# Worked Problems in Binder Design: A Sugar-Transport Domain from Bacillota

The target is a PTS EIIA type-1 domain-containing protein from Bacillota. Domains of this family pass phosphate along during bacterial sugar uptake.

Target sequence: MFFFKKNKNLKAFLTGKLVSIDQVNDDVFSQKMMGDGIAIKPSDDKIYSPCDGTVEVVFEGSEHAIGIVMDNGVQVMIHCGLNTVNLTGICSSKVKKGDKVKAGQLIMTFDREKLKAGNYDDITMMVVLDQGNAKKITFVNDQDVVAKETDIAQII

The site poses a mixed chemical problem. Asp26 and Asp27 carry negative charge, yet right beside them lie greasy side chains: Val28, Phe29, Met33 and Met34. His79 and the loop around Asn83 and Thr84 border the same surface, and Leu129 sits next to another acid, Asp130. A binder has to cover oily patches and live with acids at once.

The binder is a minibinder, a small single-chain protein of 68 residues.

Starting design: MKKVKKERLPDGKIVYIVELDDDEIEKAEEIAKEVLEELGEPEQKGAVKQKVETPDGEIRDAIIIAKI

Predicted starting complex, target first:
Amino acid sequence: MFFFKKNKNLKAFLTGKLVSIDQVNDDVFSQKMMGDGIAIKPSDDKIYSPCDGTVEVVFEGSEHAIGIVMDNGVQVMIHCGLNTVNLTGICSSKVKKGDKVKAGQLIMTFDREKLKAGNYDDITMMVVLDQGNAKKITFVNDQDVVAKETDIAQII
Amino acid sequence: MKKVKKERLPDGKIVYIVELDDDEIEKAEEIAKEVLEELGEPEQKGAVKQKVETPDGEIRDAIIIAKI
Repeated sequence: MFFFKKNKNLKAFLTGKLVSIDQVNDDVFSQKMMGDGIAIKPSDDKIYSPCDGTVEVVFEGSEHAIGIVMDNGVQVMIHCGLNTVNLTGICSSKVKKGDKVKAGQLIMTFDREKLKAGNYDDITMMVVLDQGNAKKITFVNDQDVVAKETDIAQII
Repeated sequence: MKKVKKERLPDGKIVYIVELDDDEIEKAEEIAKEVLEELGEPEQKGAVKQKVETPDGEIRDAIIIAKI
């Protein structure tokens, strides 16, 4: 296997325990219906952009999912929690459609205590919606990760 | 005629997949609303546009609809 220079890496969007997407307790994610990806079982309530890019979408109402598109056309979605699309007042986006973001920039906060009180799983996914010009996107194996610091994926 | 593929997942969740033609890409939000209305879910926000690969290796745009 040979890497060309300037491969891009994606940074952890949360501090916590990274697991394979197929371990998520929701078959829409675990069967990769939203694309390949990974998930983080959070130990914190702050979510950061994994990359430089432009905010493509923030889900209305819930604000629980944010799509980011990179200059190479790769688009990822960060999705906070399971079955959270109809919850309001739990997730708070710090960005809006059209905003430019940098890797490590705060993009969302969420209320972990309210999620726990409602018996929601706060596991948070990053899935690939568009591979753009990438030939391959690979993900790291299960490990503890630190937001903004740990590489979690490589775009080749 | 709009083709909507229905997938039932092992945990019982339902996913609808709507492949988009090139001239439908700019109408994806409108198409998603129409499909959601036909499914009896006009208030649902769980529709995501993404690129999917067909069995013959072609890349197509699609709308994925699920409660997430």

Each variant below is made from the best design so far, and its replacements are kept only if it is predicted to be better. Everything here, structures and effects alike, comes from a structure prediction model; nobody has measured binding.

## 1. Glutamate at position 11

Problem: Asp11 lies in a binder loop facing the target's Asp27. What happens with glutamate in place of Asp11?

Solution: The replacement is predicted to be harmful, so Asp11 stays. Asp11 sits close to the like-charged Asp26 and Asp27, but it also hydrogen-bonds to Asp27 through its own backbone, and its side chain bonds to the backbone of Asp27. Glu11 keeps the first bond and loses the second. The charge is unchanged, so the longer side chain probably suits this spot less well.

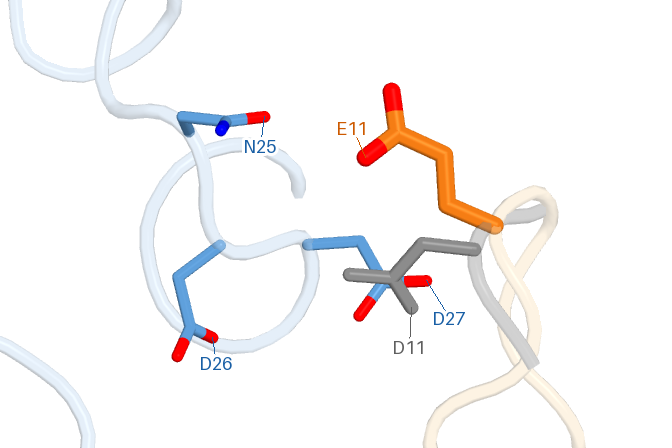
Glutamate in place of Asp11, with the old side chain in gray, the new one in orange and the target's Asn25, Asp26 and Asp27 in blue. The close-ups each come from a single predicted structure, whose polar contacts are dashed; the text goes by what most predictions agree on, which may be fewer bonds.

## 2. Isoleucine at 10, tyrosine at 13

Problem: Pro10, in the loop, rests against the target's Asp27. Lys13, on the second strand, forms a salt bridge with Asp26, hydrogen-bonds to Asn83 and lies against Val28. What do isoleucine in place of Pro10 and tyrosine in place of Lys13 do together?

Solution: This variant is a much poorer predicted binder, and neither replacement is kept. The model finds no reliable placement for it, so there are no new contacts to read. Tyrosine lacks lysine's positive charge, which plausibly matters beside Asp26, but the pair doesn't show which replacement does the damage.

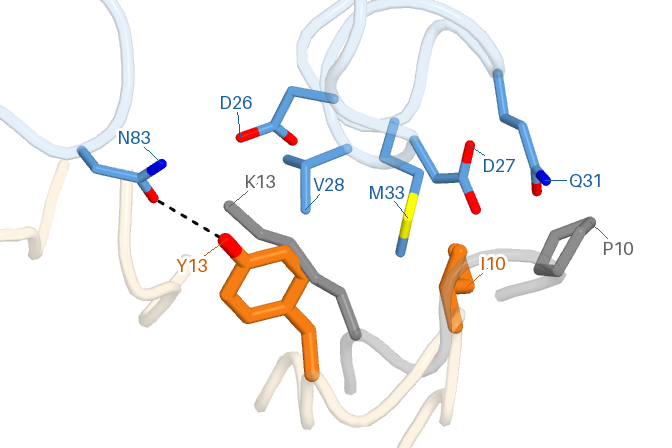
Tyrosine in place of Lys13 and isoleucine in place of Pro10, near the target's Asp26, Asp27, Val28, Gln31, Met33 and Asn83.

## 3. Phenylalanine at position 9

Problem: Leu9, on the first strand, covers the target's Asp27, Val28 and Met33. Can a larger, aromatic side chain do the same job, with phenylalanine in place of Leu9?

Solution: The replacement is predicted to be harmless, leaving the design about level, and Leu9 remains. Phe9 holds all three contacts and adds Gln31. Elsewhere, Pro10 loses Asp27, Ala66 loses Val28, and a salt bridge between Lys45 and the target's Glu60 disappears. Both side chains are greasy, which may be what this position mostly asks for.

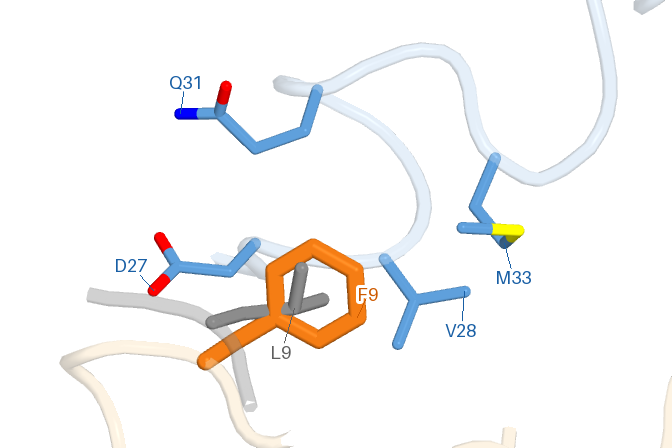
Phenylalanine in place of Leu9, beside the target's Asp27, Val28, Gln31 and Met33.

## 4. Threonine at 10, isoleucine at 66

Problem: Pro10 touches the target's Asp27, and Ala66, on the fourth strand, touches Val28. How does the design fare with threonine in place of Pro10 and isoleucine in place of Ala66?

Solution: Together they are predicted to be severely harmful, and both original residues stay. No trustworthy pose emerges, so the loss can't be traced to particular contacts. Isoleucine is much bulkier than alanine and may crowd the surface at Val28, though threonine could equally be at fault.

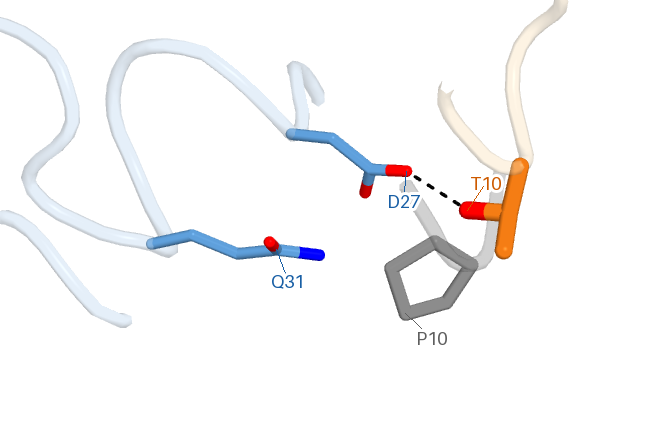
Threonine in place of Pro10, near the target's Asp27 and Gln31.

## 5. Alanine at 9, glutamate at 11

Problem: Glutamate in place of Asp11 returns, now joined by alanine in place of Leu9. What does the added replacement change?

Solution: The variant is a far poorer predicted binder than the best design so far, which carries on unaltered. Ala9 still touches the target's Asp27 but gives up Val28 and Met33. Glu11 again loses the side-chain bond to the backbone of Asp27. Since glutamate alone is harmful to a lesser degree, the extra loss points to Ala9, whose small side chain probably covers too little greasy surface.

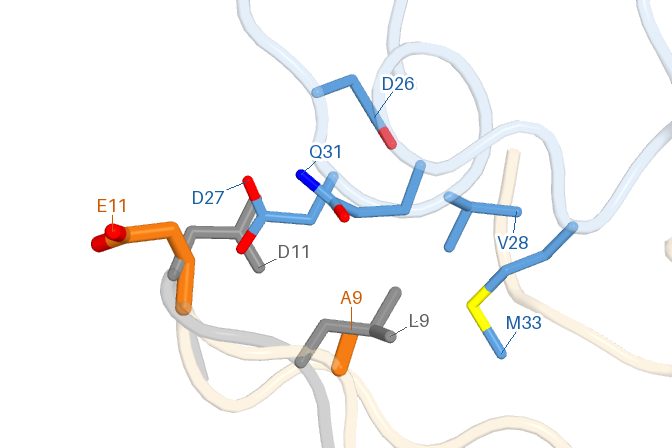
Glutamate in place of Asp11 and alanine in place of Leu9, near the target's Asp26, Asp27, Val28, Gln31 and Met33.

## 6. Arginine at position 49

Problem: Lys49, on the third strand, makes only slight contact with the target's Leu129. Does arginine in place of Lys49 matter?

Solution: It is predicted to be harmless, with no real difference either way, and Lys49 is retained. Arg49 makes the same slight contact with Leu129. Both side chains are long and positively charged, so a small effect is unsurprising.

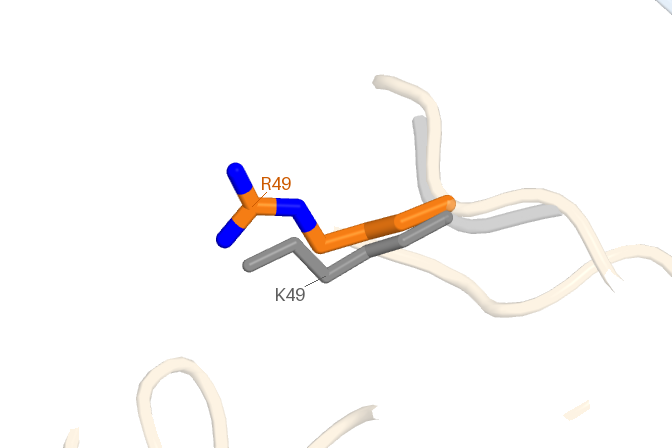
Arginine in place of Lys49, with no target residue close enough to be drawn.

## 7. Tyrosine at 64, asparagine at 68

Problem: Ile64, on the fourth strand, lies against the target's Met34. Ile68, at the binder's end, meets Val28, Phe29, Met34 and His79, while its backbone bonds to His79, Asn83 and Thr84. What follows from tyrosine in place of Ile64 and asparagine in place of Ile68?

Solution: A drastic predicted loss follows, so both isoleucines stay. The model can't place this variant with confidence. Polar asparagine seems a poor match for the greasy surroundings of Ile68, but this variant alone can't say how much tyrosine contributes.

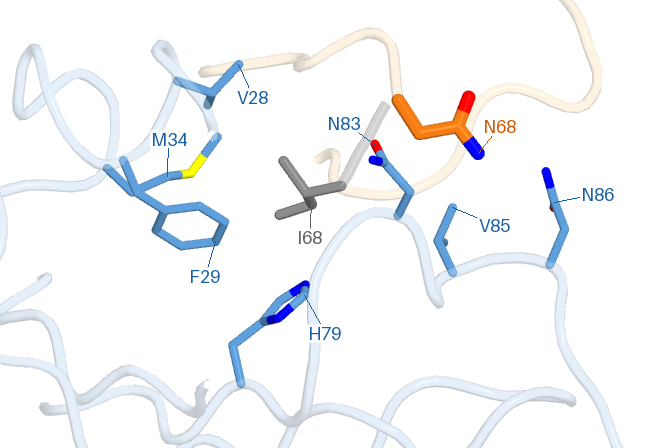
Asparagine in place of Ile68, laid onto the earlier design's pose, near the target's Val28, Phe29, Met34, His79, Asn83, Val85 and Asn86.

## 8. Asparagine at position 68

Problem: Now asparagine in place of Ile68 stands alone. Is it enough to upset the design by itself?

Solution: Yes: on its own it is predicted to be severely harmful, and Ile68 is kept. Again no dependable pose appears, so the contacts of Ile68 with Val28, Phe29, Met34 and His79 have no readable successor. Asparagine is polar where isoleucine is greasy, a likely reason for the loss. The effect of tyrosine at position 64 remains unknown.

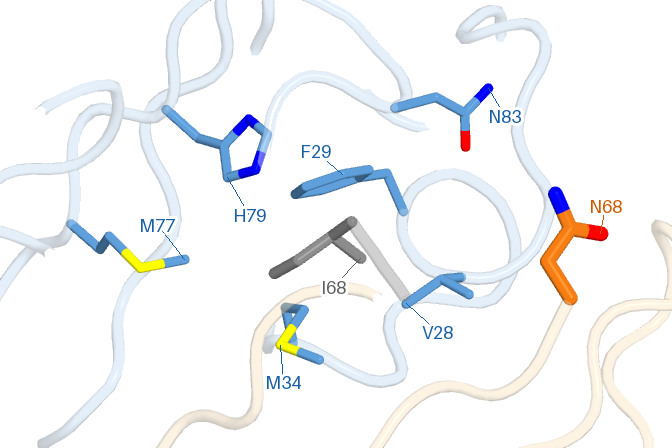
Asparagine in place of Ile68, laid onto the earlier design's pose, near the target's Val28, Phe29, Met34, Met77, His79 and Asn83.

## 9. Proline at 13, alanine at 68

Problem: Alanine is greasy like isoleucine, only smaller. How does it serve in place of Ile68 when proline also stands in place of Lys13?

Solution: The variant is a far poorer predicted binder, and neither replacement goes forward. It has no reliable pose. Proline removes the charge that pairs with the target's Asp26, and alanine offers little surface to Val28, Phe29 and Met34. Either could hurt, and the two aren't separated.

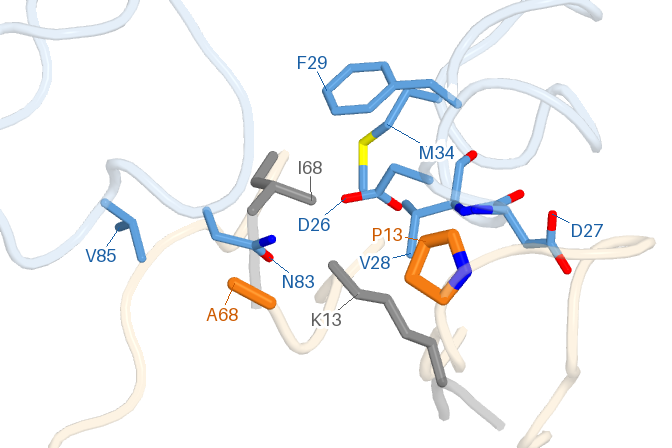
Alanine in place of Ile68 and proline in place of Lys13, laid onto the earlier design's pose, near the target's Asp26, Asp27, Val28, Phe29, Met34, Asn83 and Val85.

## 10. Aspartate at 7, threonine at 68

Problem: Glu7, on the first strand, only grazes the target's Met33. What is the effect of aspartate in place of Glu7 together with threonine in place of Ile68?

Solution: The pair is predicted to be strongly harmful, and the best design so far is unchanged. The pose is again too uncertain to read. Aspartate keeps the charge at a lightly used position, so threonine, smaller and more polar than isoleucine, is the likelier culprit, though this remains unproven.

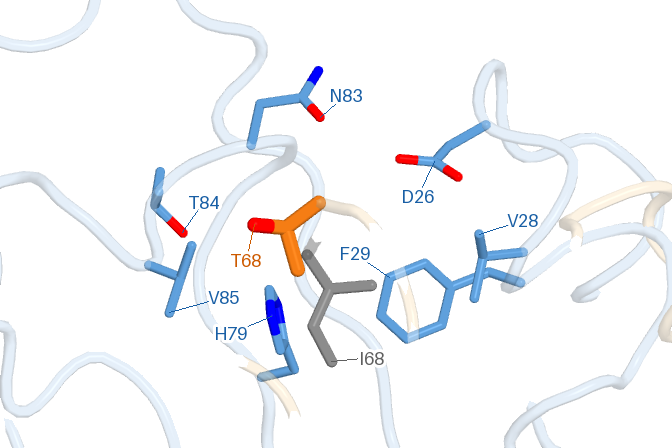
Threonine in place of Ile68, laid onto the earlier design's pose, near the target's Asp26, Val28, Phe29, His79, Asn83, Thr84 and Val85.

## 11. Glycine at 49, leucine at 64

Problem: Consider glycine in place of Lys49, with its light touch on the target's Leu129, and leucine in place of Ile64, which lies against Met34. Does the design gain or lose?

Solution: It loses; the variant is a poorer predicted binder, and both replacements are dropped. Leu64 keeps Met34 and adds Met33, whereas Gly49 has no steady contact with the target. Gln50 also lets go of Met34. The extra methionine contact evidently doesn't rescue the variant, and the blame can't be divided between the two changes.

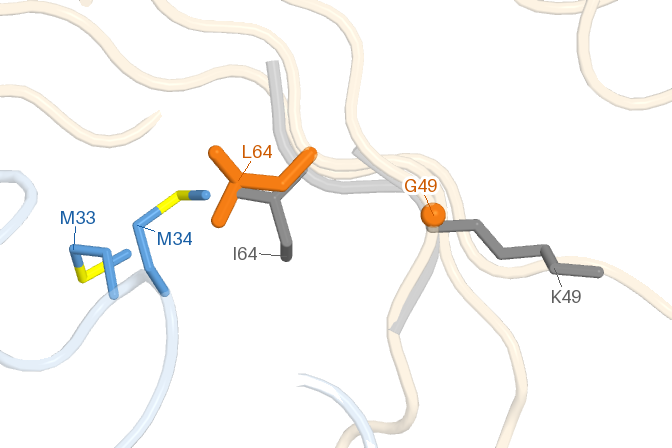
Leucine in place of Ile64 and glycine in place of Lys49, near the target's Met33 and Met34.

## 12. Lysine at 10, tryptophan at 15

Problem: With Asp27 so near, lysine in place of Pro10 offers an opposite charge. Val15, on the second strand, touches Met33, and here tryptophan takes its place. Does the combination work?

Solution: The prediction is a severe loss, so Pro10 and Val15 stay. No confident placement is found, and whether Lys10 ever pairs with Asp27 can't be judged. Tryptophan is far larger than valine and may not fit, but the two effects are tangled together.

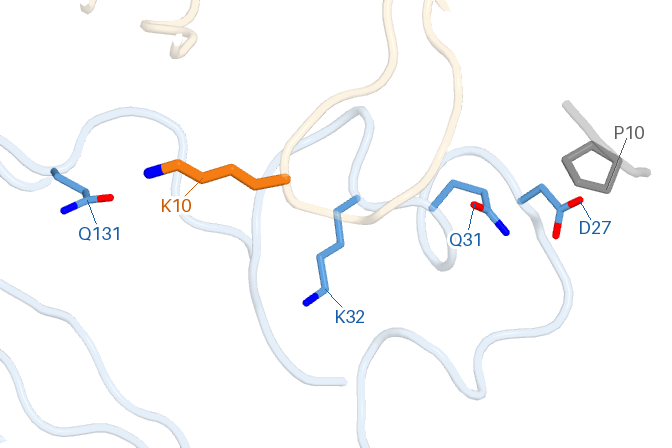
Lysine in place of Pro10, laid onto the earlier design's pose, near the target's Asp27, Gln31, Lys32 and Gln131.

## 13. Asparagine at 11, phenylalanine at 68

Problem: Asparagine in place of Asp11 removes a negative charge beside the target's acids. Phenylalanine in place of Ile68 stays greasy but grows larger. What is the result?

Solution: This is a far poorer predicted binder, and the best design so far keeps Asp11 and Ile68. Asn11 holds its backbone bond to Asp27 and hydrogen-bonds to that residue's side chain, but loses the bond to its backbone. Phe68 meets Phe29, Met34, Phe59 and His79, yet gives up Val28 and the backbone bonds with Asn83 and Thr84. Phenylalanine's bulk may be the difficulty, though the pair leaves this open.

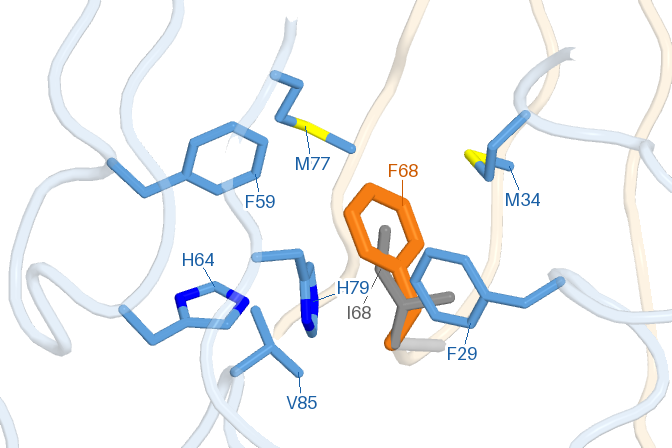
Phenylalanine in place of Ile68, near the target's Phe29, Met34, Phe59, His64, Met77, His79 and Val85.

## 14. Valine at position 64

Problem: Ile64 lies against the target's Met34. What does a slightly smaller greasy side chain do, with valine in place of Ile64?

Solution: It is predicted to be helpful, and Val64 is carried forward into the new best design. Val64 touches Met34 just as Ile64 does, so the contacts don't explain the gain. A slightly smaller side chain may simply sit more comfortably here, but that is a tentative reading.

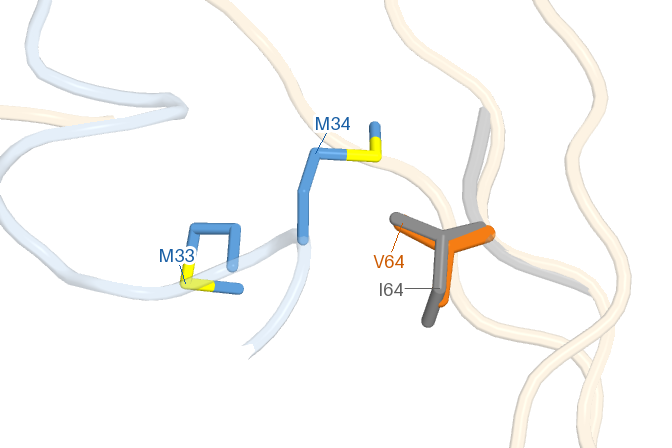
Valine in place of Ile64, near the target's Met33 and Met34.

## 15. Glutamine at 45, glutamate at 49

Problem: In the design with Val64, Lys45 lies in a loop and lightly touches the target's Phe59, Glu60 and Val85, while Lys49 grazes Leu129. What do glutamine in place of Lys45 and glutamate in place of Lys49 do?

Solution: They are predicted to be severely harmful together, and both lysines remain. Gln45 loses steady contact with the target, while Glu49 still grazes Leu129. Nearby, Leu9 lets go of Met33 and Gln50 of Leu129. The variant gives up two positive charges near a target surface that includes Glu60 and Asp130, a plausible cause, though the share of each replacement is unknown.

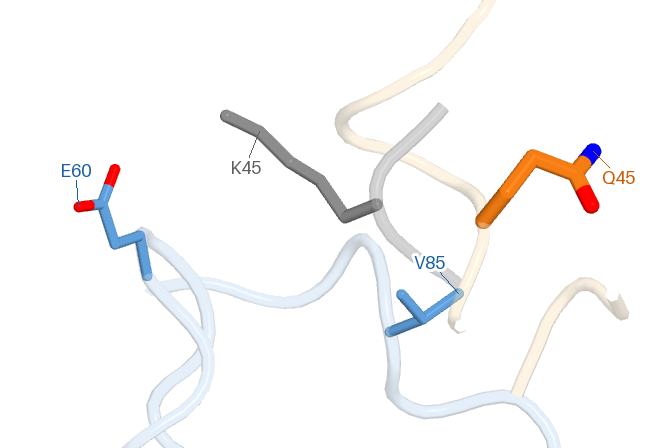
Glutamine in place of Lys45, near the target's Glu60 and Val85.

## 16. Leucine at 46, lysine at 50

Problem: Gly46, on the third strand, only brushes the target's Phe59. Gln50, on the same strand, lies against Met34 and Leu129, and its side chain bonds to the backbone of Met33. How do leucine in place of Gly46 and lysine in place of Gln50 perform?

Solution: The pair is predicted to be helpful, and both join Val64 in the new best design. Leu46 lies firmly against Phe59 and Met77. Lys50 keeps Met34 and Leu129 but loses the bond to Met33. The added greasy contact from leucine is a reasonable explanation, although lysine's own share isn't isolated.

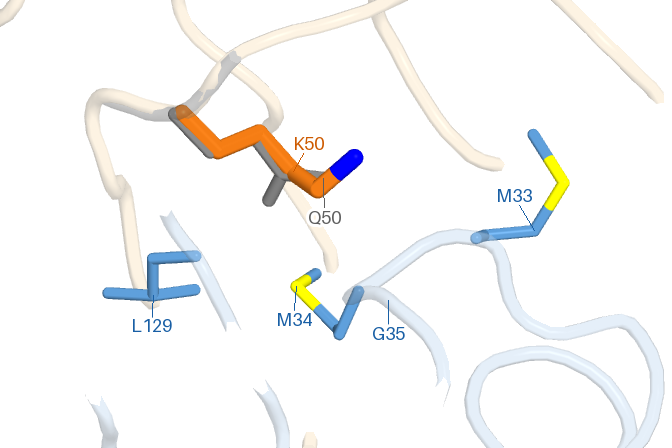
Lysine in place of Gln50, near the target's Met33, Met34, Gly35 and Leu129.

## 17. Tyrosine at position 68

Problem: Tyrosine in place of Ile68 is large and aromatic, and carries a hydroxyl group. Can it take over at the binder's end?

Solution: It is a far poorer predicted binder, so Ile68 stays. Yet Tyr68 still meets Val28, Phe29, Met34 and His79, and its backbone still bonds to His79. The other backbone bonds move from Asn83 and Thr84 to Thr84 and Val85. These modest shifts hardly account for so large a loss; tyrosine's size or polarity may be to blame.

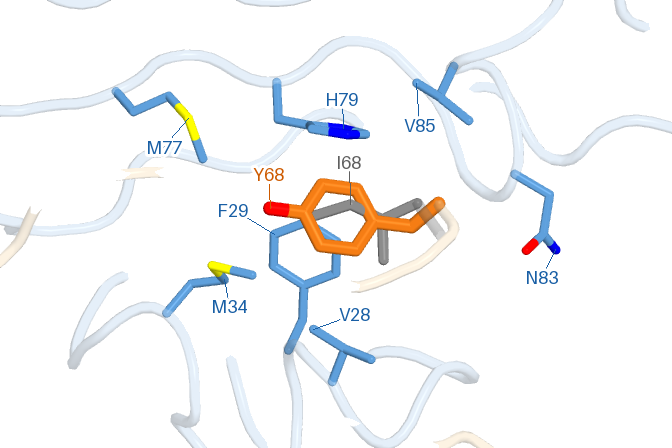
Tyrosine in place of Ile68, near the target's Val28, Phe29, Met34, Met77, His79, Asn83 and Val85.

## 18. Glycine at position 45

Problem: Lys45 now makes only slight contact with the target's Val85. Is its side chain dispensable, with glycine in place of Lys45?

Solution: Apparently not: the replacement is predicted to be harmful, and Lys45 is kept. Gly45 lightly touches Phe59 and Val85, so the listed contacts don't explain the loss. Glycine removes a positive charge, which may be felt even without a firm contact.

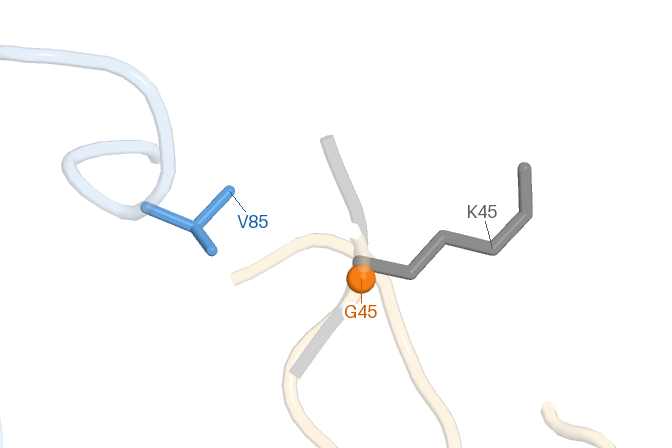
Glycine in place of Lys45, near the target's Val85.

## 19. Glycine at 47, asparagine at 48

Problem: On the third strand, Ala47 grazes the target's Phe59 and Val48 lies against Leu129. What happens with glycine in place of Ala47 and asparagine in place of Val48?

Solution: The variant is a poorer predicted binder, and neither replacement is adopted. Asn48 holds Leu129 and gains Met34, and Gly47 grazes both. Around them, however, Lys50 loses Met34 and Leu129, and Leu9 loses Met33. Exchanging greasy side chains for a polar one and a bare glycine plausibly weakens this strand's hold, with the blame shared or unknown.

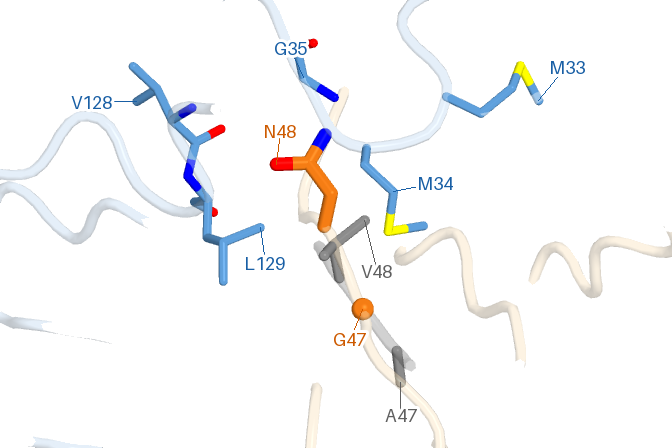
Asparagine in place of Val48 and glycine in place of Ala47, with the old binder laid onto the new pose, near the target's Met33, Met34, Gly35, Val128 and Leu129.

## The resulting design

The overall best design carries valine in place of Ile64, leucine in place of Gly46 and lysine in place of Gln50. It is a far better predicted binder than the starting design, and its modelled interface is confident.

Final design: MKKVKKERLPDGKIVYIVELDDDEIEKAEEIAKEVLEELGEPEQKLAVKKKVETPDGEIRDAIVIAKI

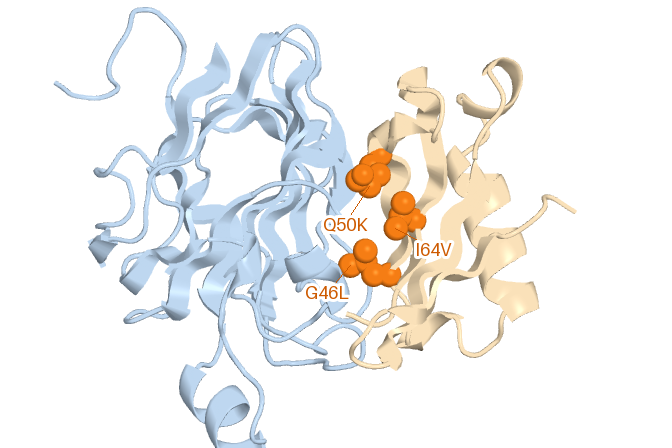
The whole final complex, with the target in pale blue, the binder in pale orange and the side chains that differ from the start as orange spheres.

## What this target wants from a binder

The clearest lesson concerns position 68, beside the target's Val28, Phe29, Met34 and His79. The predictions favor isoleucine there. Asparagine and tyrosine are each severely harmful alone, and variants with alanine, threonine or phenylalanine fare just as badly, though always with a second change. Polar, very small and aromatic side chains are best avoided.

At position 9, facing Val28 and Met33, a sizeable greasy side chain is favored: leucine and phenylalanine come out level, while alanine appears too small. At position 64, against Met34, valine is preferred to isoleucine; leucine is tested only alongside another change. Leucine at 46, reaching Phe59 and Met77, belongs to a helpful pair with lysine at 50, so the credit stays shared.

Near Asp26 and Asp27, the predictions favor keeping Asp11, despite its like charge, over glutamate. Lys13 offers a sensible salt bridge to Asp26, and every variant that removes it does badly, but never on its own. The same caution covers Pro10, Val15 and Ala66.

Lysine is favored over glycine at position 45 even though its contacts are slight. At 49, arginine serves as well as lysine, while glycine and glutamate appear only in harmful pairs. In short, the predictions favor fitted greasy side chains over the methionines, Val28 and Phe59, positive charge retained around the edges, and restraint at the binder's end.